Q: What is the target, and where does the binder sit?

A: It is a LysR family transcriptional regulator from Sphingobium fluviale, possibly just one domain of it. The binder, a nanobody, is modelled against a site spanning helices, strands and connecting loops.

Q: Here is the target sequence: MINAGRKRISRVNVRTFDIGKFDLNLLRALHMLLRERNVTRAANELHVTQQAMSGSLKRLRQHFDDPLFIRVGQHLEPTPMVLIFIES

And the starting nanobody: DVQLVESGGGLVNPGGSLRLSCAASGRTFDRYLYGWFRQAPGKEREFVVAIYRDIKTKDAVSLEGRFTISRDNAKNTVYLQINSLRPEDTAVYYCASISPLNLGYEYPASTFDYWGQGTLVTVSS

Co-folded model of the target and the binder:
């Protein structure tokens, strides 16, 4: 969380802050949402509440500027953005 | 800053079909999710179906697949095809949109930001 003492370099600081903290927890959430295709099951697998998983999805959406998943019936359908990111 | 105008409502016989249109104006039609809701007399608005780009939801299970959403990007228009109409389908049908960044897990009406004025569908009994 805290990167106190880092010099201000506008683009680099924003990328470093987002990437470092973002990758660990949010990548787990993204992977589990893709595997389970269901918010409740993904939350259960990571031992978090459904509210916490929904919060992670909201942060992921802000990062990618994309909904990432759309609910279709009882399942989540990933957007092309998720598929592109996973292949890279 | 999306404006939505529904059209195509009217009186139909049971078993009939109807296509509703939702003309969207404003910027970036392709960046919003569009949904159809309906409100029967004395009932709360209920979700029918939604679309985001090429991804279509299925209609609610109680609607038995009779409601299908589509869109035409060249016309900035979203459509609702309603088949096998029943008297209980009588309602005001609303088009609504939401930024994908604000999309929740469910599709409650309270999360949608922009709404049309509605178009009335009446199915004779």
């Amino acid at each position: 969380m805290i990167n106190a003492g880092r010099k201000r370099i506008s683009r680099v600081n924003v990328r470093t802050f987002d990437i470092g903290k973002f990758d660990l927890n949010l990548l787990r959430a993204l992977h589990m949402l893709l595997r389970e295709r269901n918010v409740t099951r993904a939350a259960n697998e990571l031992h978090v509440t459904q509210q916490a998983m929904s919060g992670s999805l909201k942060r992921l959406r802000q990062h990618f500027d994309d909904p990432l998943f759309i609910r279709v019936g009882q399942h989540l359908e990933p957007t092309p953005m998720v598929l592109i990111f996973i292949e890279s | 800053d999306v404006q939505l105008v529904e059209s195509g409502g009217g009186l139909v016989n049971p078993g009939g079909s109807l296509r509703l249109s939702c003309a969207a104006s404003g910027r970036t039609f392709d960046r919003y999710l569009y949904g159809w809701f309906r409100q029967a007399p004395g009932k709360e608005r209920e979700f029918v179906v939604a679309i985001y780009r090429d991804i279509k939801t299925k209609d609610a299970v109680s609607l038995e697949g009779r409601f299908t959403i589509s869109r035409d990007n060249a016309k900035n228009t979203v459509y609702l095809q309603i088949n096998s109409l029943r008297p209980e389908d009588t309602a005001v049908y609303y088009c609504a949109s939401i930024s994908p960044l604000n999309l929740g897990y469910e599709y409650p009406a309270s999360t949608f930001d922009y709404w049309g004025q509605g178009t009335l569908v009446t199915v004779s009994s």

How do they fit together?

A: All structures and outcomes here are computed predictions, not measurements. Binder Arg31 and Glu106 form salt bridges with target Asp65 and Arg71, respectively. Binder Tyr52, Ile55 and Pro100 cover the patch around target Pro67 and Ile70, while CDR3 also hydrogen-bonds to target Arg61 and Arg71.

Q: What happens with Tyr52→Gln and Lys56→Ser in CDR2, plus Leu101→Asn in CDR3?

A: The variant ranks far worse than the start. Originally, Tyr52 rests on target Pro67, Ile70 and Thr79, Leu101 meets target Arg61 and Asp65, and Lys56 grazes target Val72. The polar replacements may give up useful packing, but the variant cannot be placed reliably.

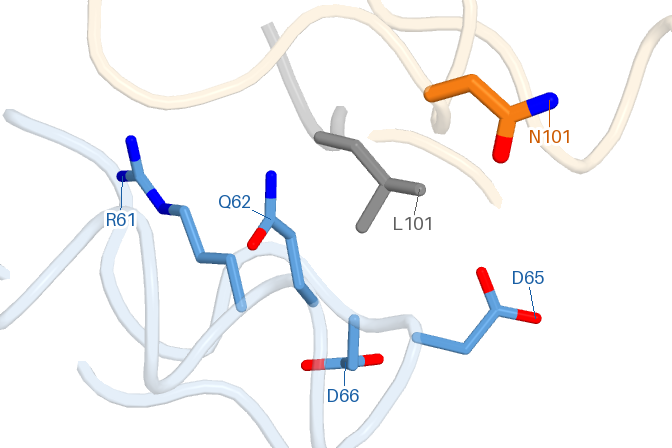
Leu101→Asn overlaid on the earlier pose, with the old side chain gray, the new one orange, and target Arg61, Gln62, Asp65 and Asp66 blue. Throughout, dashed lines are the polar contacts of just the one model drawn; only those that persist from model to model count as bonds in the text.

Q: And Tyr52→Val with Leu103→Glu in CDR3?

A: Predicted binding is greatly reduced, and no dependable pose emerges. Valine probably covers less of target Pro67 and Ile70 than tyrosine does. Binder Leu103 hydrogen-bonds to target Arg61 through its backbone, so that bond has no need of an acidic side chain.

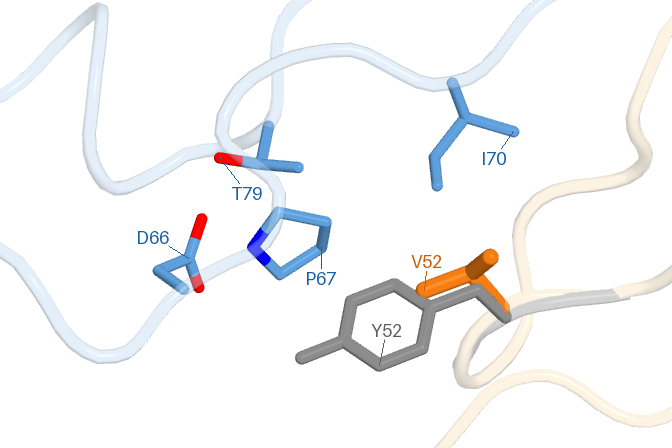
Tyr52→Val on the earlier pose, beside target Asp66, Pro67, Ile70 and Thr79.

Q: What about Tyr105→Asn alone, in CDR3?

A: It is superior by the score and becomes the current lead. Tyrosine lies against target Val39 and Arg71, whereas asparagine retains the packing against Val39 alone. A compact polar residue may fit more comfortably between the target's helix and strand.

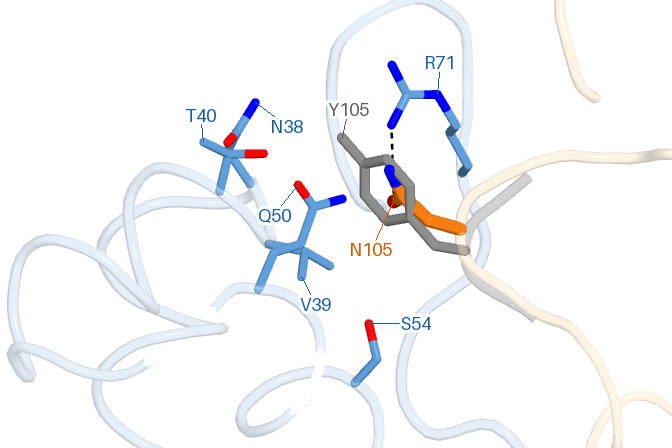
Tyr105→Asn among target Val39, Gln50, Ser54 and Arg71.

Q: How do Lys56→Ile and Glu106→Trp fare?

A: They rank far worse than the current lead. Either residue at position 56 only brushes target Val72. Glu106, in CDR3, now scarcely reaches target Arg71, while tryptophan lies against it. That added contact does not explain the drop, though losing a negative charge near arginine might contribute.

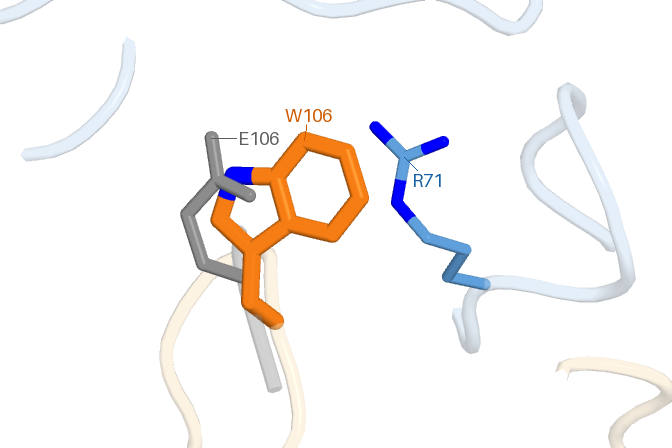
Glu106→Trp beside target Arg71.

Q: What of Leu33→Trp in CDR1 with Tyr52→Ala?

A: The pair is predicted to weaken binding sharply. Leu33 skims target Ile70, and Tyr52 covers target Pro67 and Ile70. Alanine removes that ring, and tryptophan may not compensate from its own position, but the new contacts are uncertain.

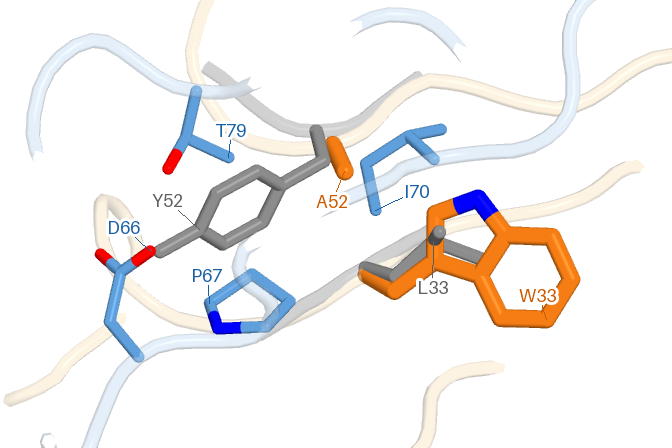
Tyr52→Ala and Leu33→Trp on the earlier pose, with target Asp66, Pro67, Ile70 and Thr79.

Q: And Leu33→Tyr with Tyr52→Trp and its CDR2 neighbor Arg53→His?

A: This variant is far inferior by the score and has no trustworthy placement. Two enlarged side chains could crowd target Ile70, while histidine replaces an arginine at the fringe of target Asp66. Their effects cannot be separated.

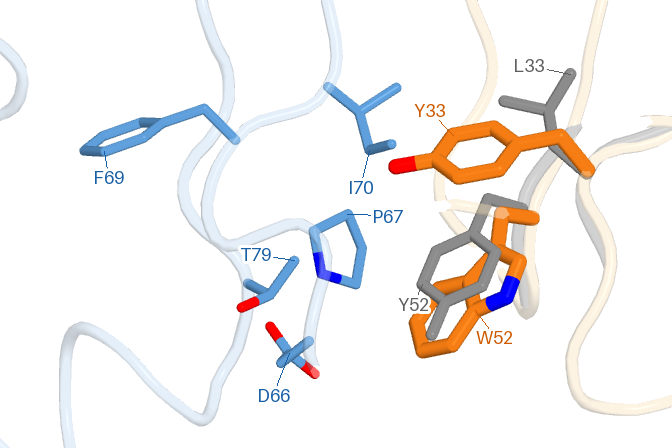
Tyr52→Trp and Leu33→Tyr on the earlier pose, near target Pro67, Phe69, Ile70 and Thr79.

Q: What does Leu33→Phe do together with Pro108→Arg in CDR3?

A: Predicted binding is improved, and both substitutions join Asn105 in the current lead. Phenylalanine settles against target Ile70, which leucine hardly reaches, and binder Asn105 gains a hydrogen bond to target Ser54. Position 108 makes no lasting target contact either way. Fuller hydrophobic packing is a plausible cause, although Arg108 could act indirectly.

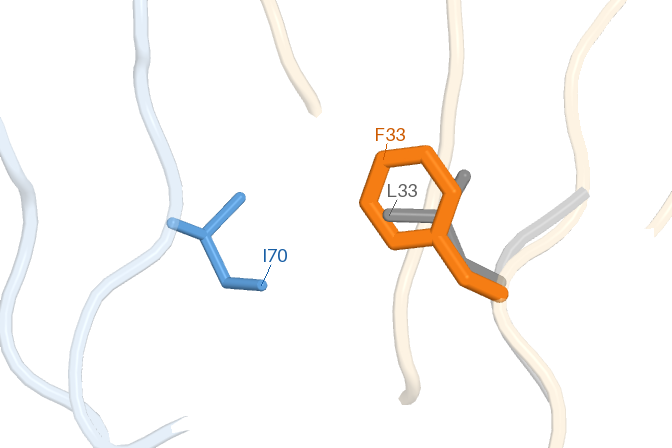
Leu33→Phe next to target Ile70.

Q: How about Arg31→Gln in CDR1?

A: It ranks worse. Arginine forms a salt bridge with target Asp65, whereas neutral glutamine finds no stable partner on the target. As this is the only substitution, the charge pair appears to be useful.

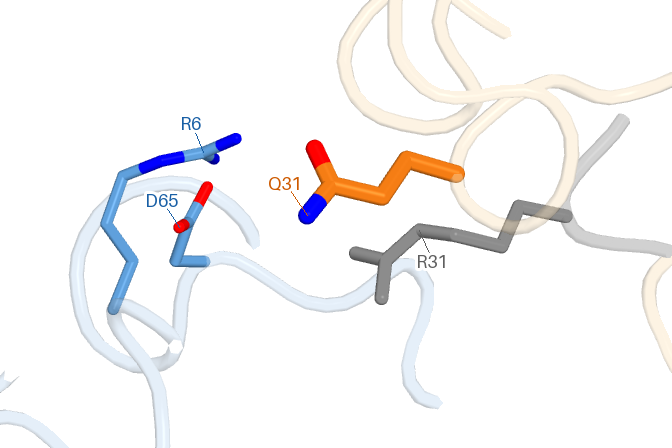
Arg31→Gln with target Arg6 and Asp65.

Q: What follows from Glu106→Gln and Ala109→Pro, both in CDR3?

A: Predicted binding is much reduced. Gln106 lies against target Arg71 and hydrogen-bonds to its backbone, where glutamate makes only glancing contact; position 109 stays off the interface. However, binder Asn105 loses its hydrogen bonds to target Ser54 and Arg71, and binder Tyr107 loses its bond to the Arg71 backbone. Those losses seem to outweigh the gain.

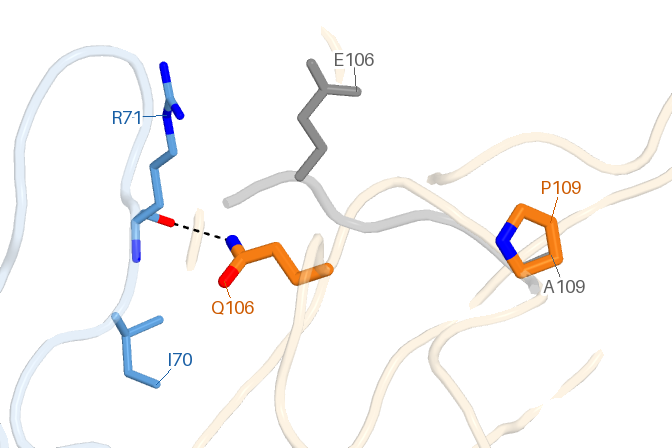
Glu106→Gln and Ala109→Pro near target Ile70 and Arg71, with the old binder overlaid on the new pose.

Q: And Phe33→Asn with Leu101→Ile?

A: That variant ranks far worse, with its position on the target unresolved. Asparagine lacks the ring that meets target Ile70. Isoleucine branches closer to the backbone than leucine, which may spoil the fit against target Arg61, Asp65 and Asp66.

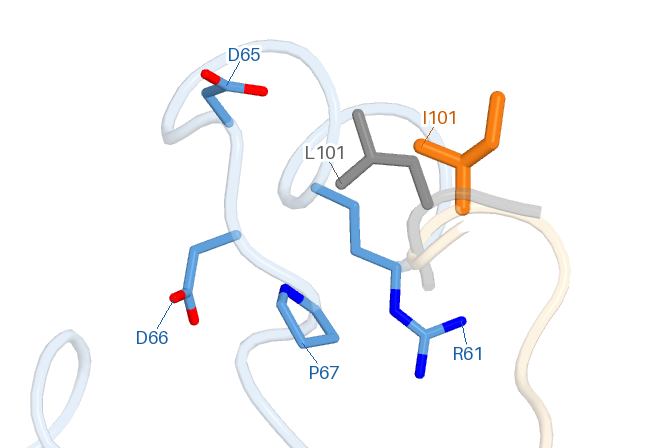
Leu101→Ile on the earlier pose, amid target Arg61, Asp65, Asp66 and Pro67.

Q: Suppose Asn102→Asp, also in CDR3, accompanies Glu106→Gln and Ala109→Pro?

A: The trio is far inferior by the score. Positions 102 and 109 have no persistent target contact before or after. Gln106 again engages target Arg71, and the same hydrogen bonds from binder Asn105 and Tyr107 disappear, so a nearby negative charge does not seem to restore them.

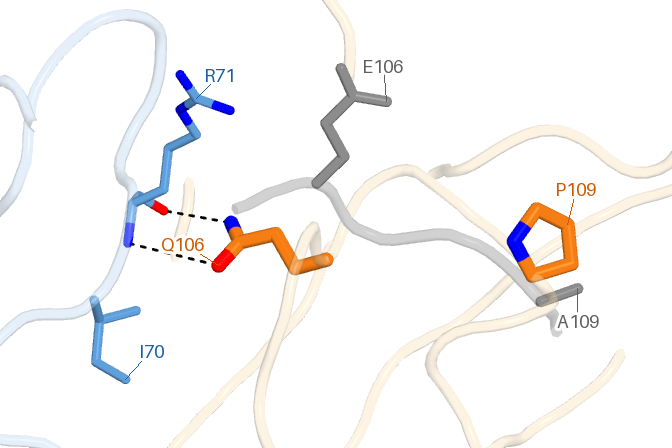
Glu106→Gln and Ala109→Pro beside target Ile70 and Arg71.

Q: What does Glu106→Gln do by itself?

A: It is predicted to weaken binding greatly, leaving no reliable pose. Glutamate's charge may help in this version of the loop, but its marginal contact with target Arg71 does not explain so large an effect.

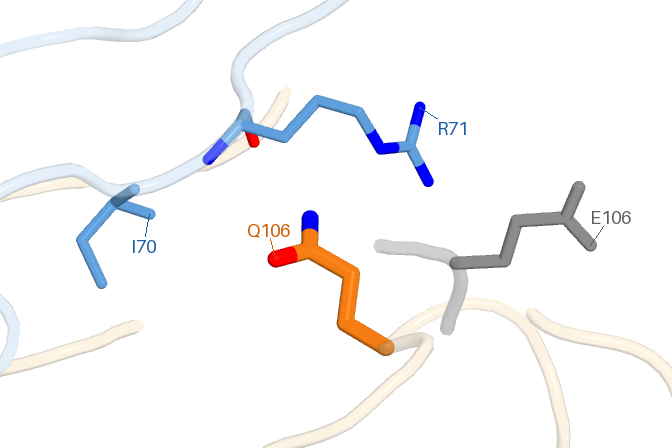
Glu106→Gln on the earlier pose, with target Ile70 and Arg71.

Q: How about Tyr52→Asp with Pro100→Ile in CDR3?

A: Predicted binding is steeply reduced, and the new interface is undefined. Both original rings rest on target Pro67, with Tyr52 also on target Ile70. Aspartate probably suits this nonpolar patch poorly, and removing proline may loosen CDR3.

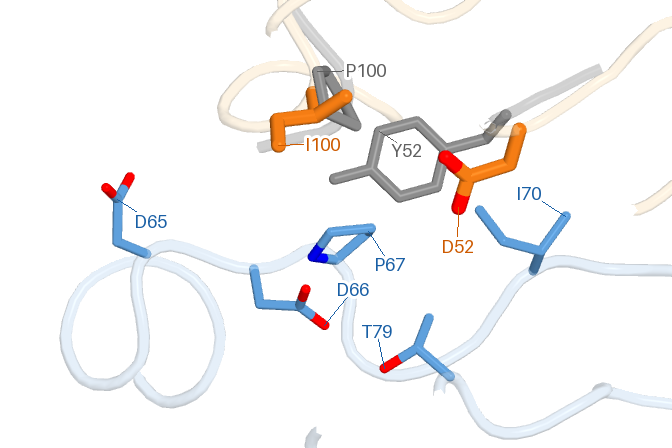
Pro100→Ile and Tyr52→Asp on the earlier pose, near target Asp66, Pro67 and Ile70.

Q: What happens with Phe33→Leu and Arg53→His?

A: The variant is inferior by the score. Position 33 lets go of target Ile70, and histidine meets target Pro80, whereas arginine grazes target Asp66. Binder Tyr52 and Thr57 gain contacts, but binder Ile55 leaves target Ile70 and Thr79, and binder Leu103 loses its bond to target Arg61. The rearrangement looks like a poor trade.

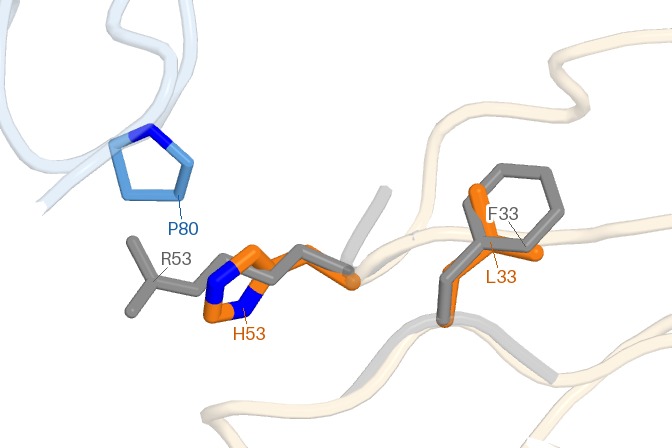
Arg53→His and Phe33→Leu with target Pro80, the old binder overlaid on the new pose.

Q: And Thr28→Pro in CDR1, with Ser99→Asp and Glu106→Gln in CDR3?

A: This variant ranks better, and all three substitutions enter the current lead. Positions 28 and 99 remain without regular target contact, and position 106 still just brushes target Arg71. Binder Leu101 gains packing against target Pro67, while binder Asn105 loses its bond to target Ser54.

The contacts offer little explanation. Since Glu106→Gln alone ranks far worse, its effect appears to depend on context, perhaps because Pro28 or Asp99 alters loop shape or charge balance.

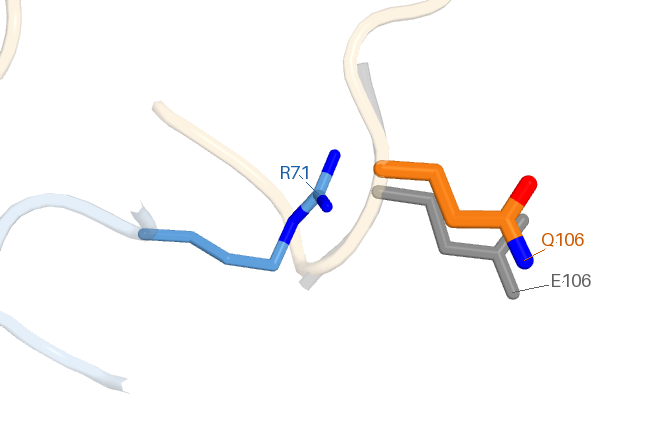
Glu106→Gln next to target Arg71.

Q: What about Phe33→Tyr, Arg53→Lys and Leu101→Ile?

A: Together they rank far worse, and no convincing pose is found. In the current lead, Phe33 meets target Ile70, Arg53 skims target Asp66, and Leu101 nestles among target Arg61, Asp65, Asp66 and Pro67. Even conservative substitutions may upset this fit, though none is isolated here.

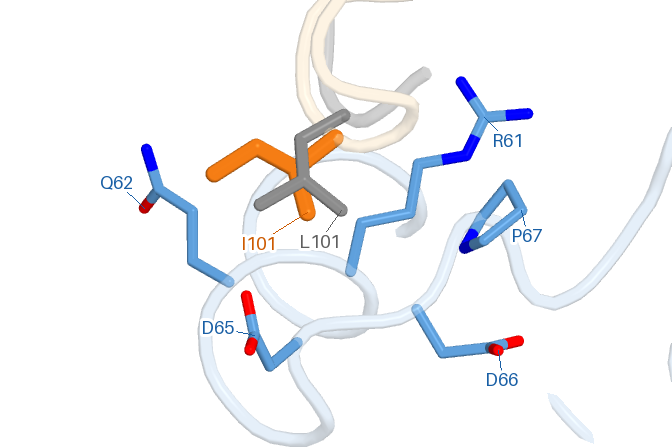
Leu101→Ile among target Arg61, Gln62, Asp65, Asp66 and Pro67.

Q: How does Tyr107→Phe in CDR3 fare?

A: Predicted binding is sharply reduced. The ring still lies against target Arg71, but the hydrogen bond to that residue's backbone is gone, and binder Leu101 loses contact with target Pro67. Only a hydroxyl separates the two side chains, suggesting that it helps anchor the loop.

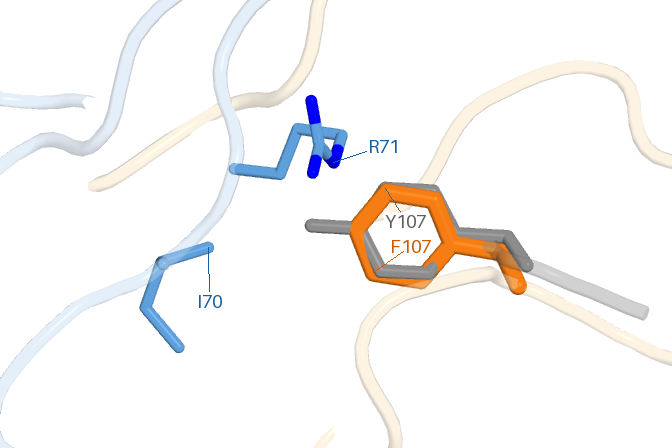
Tyr107→Phe beside target Ile70 and Arg71.

Q: And Phe33→Gly with Leu101→Pro?

A: The pair is far inferior by the score, and its placement is uncertain. Glycine leaves no side chain to cover target Ile70. Proline constrains the backbone and probably cannot fill leucine's place between target Arg61 and Pro67.

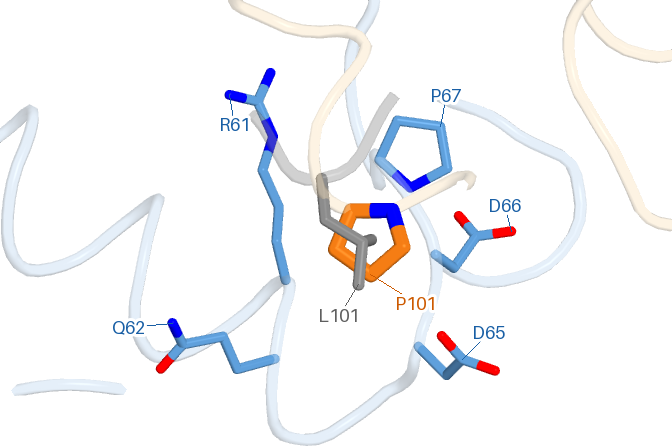
Leu101→Pro with target Arg61, Gln62, Asp65, Asp66 and Pro67.

Q: What comes of Phe33→Leu with Thr57→Ile in CDR2?

A: It ranks far worse. Position 33 loses target Ile70, while position 57 goes from grazing target Arg71 and Val72 to resting on Ile70. Binder Tyr52 gains contacts with target Asp66 and Thr79, but the backbone hydrogen bonds of binder Leu103 and Asn105 vanish, as does Tyr107's packing on target Arg71. Reaching Ile70 from position 57 apparently does not replace Phe33.

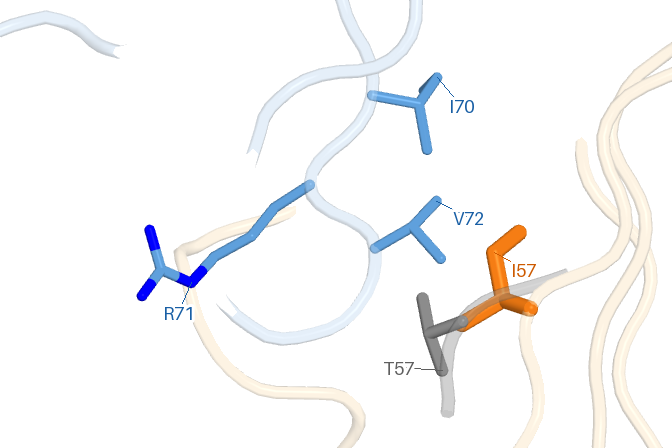
Thr57→Ile near target Ile70, Arg71 and Val72.

Q: Which design ranks best overall?

A: The one carrying Thr28→Pro, Leu33→Phe, Ser99→Asp, Tyr105→Asn, Glu106→Gln and Pro108→Arg. It ranks far better than the start, and its interface is predicted with confidence.

Its sequence is: DVQLVESGGGLVNPGGSLRLSCAASGRPFDRYFYGWFRQAPGKEREFVVAIYRDIKTKDAVSLEGRFTISRDNAKNTVYLQINSLRPEDTAVYYCASIDPLNLGNQYRASTFDYWGQGTLVTVSS

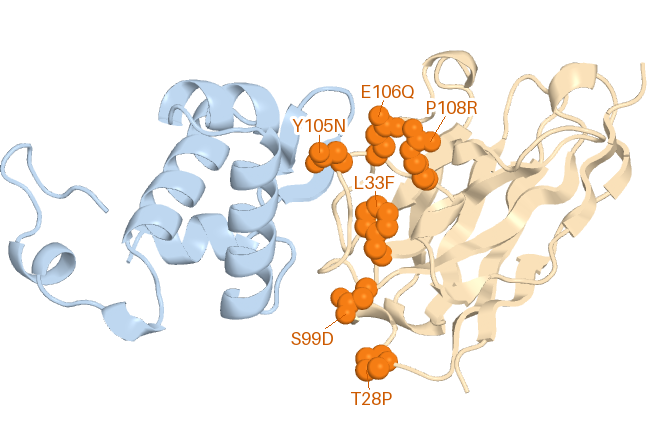
The whole final complex, with the target pale blue, the binder pale orange and the side chains that differ from the start as orange spheres.

Q: What does this target want from a binder?

A: The predictions favor nonpolar cover over target Pro67 and Ile70, supplied by binder Phe33, Tyr52, Ile55 and Pro100, with Leu101 fitting beside target Arg61 and the Asp65 loop. They also favor a positive side chain at binder position 31 for target Asp65, compact asparagine over tyrosine at 105, and tyrosine at 107 to hydrogen-bond to the backbone of target Arg71. The backbones of binder Leu103 and Asn105 add bonds to target Arg61 and Arg71.

They disfavor removing Arg31's charge or Tyr107's hydroxyl, and gaining contacts at the expense of CDR3's bonds to those target arginines. Variants replacing Phe33, Tyr52 or Leu101 all rank lower, though always with other substitutions present. At binder position 106, glutamine is favored only in company with Pro28 and Asp99, so it is best judged as part of that combination.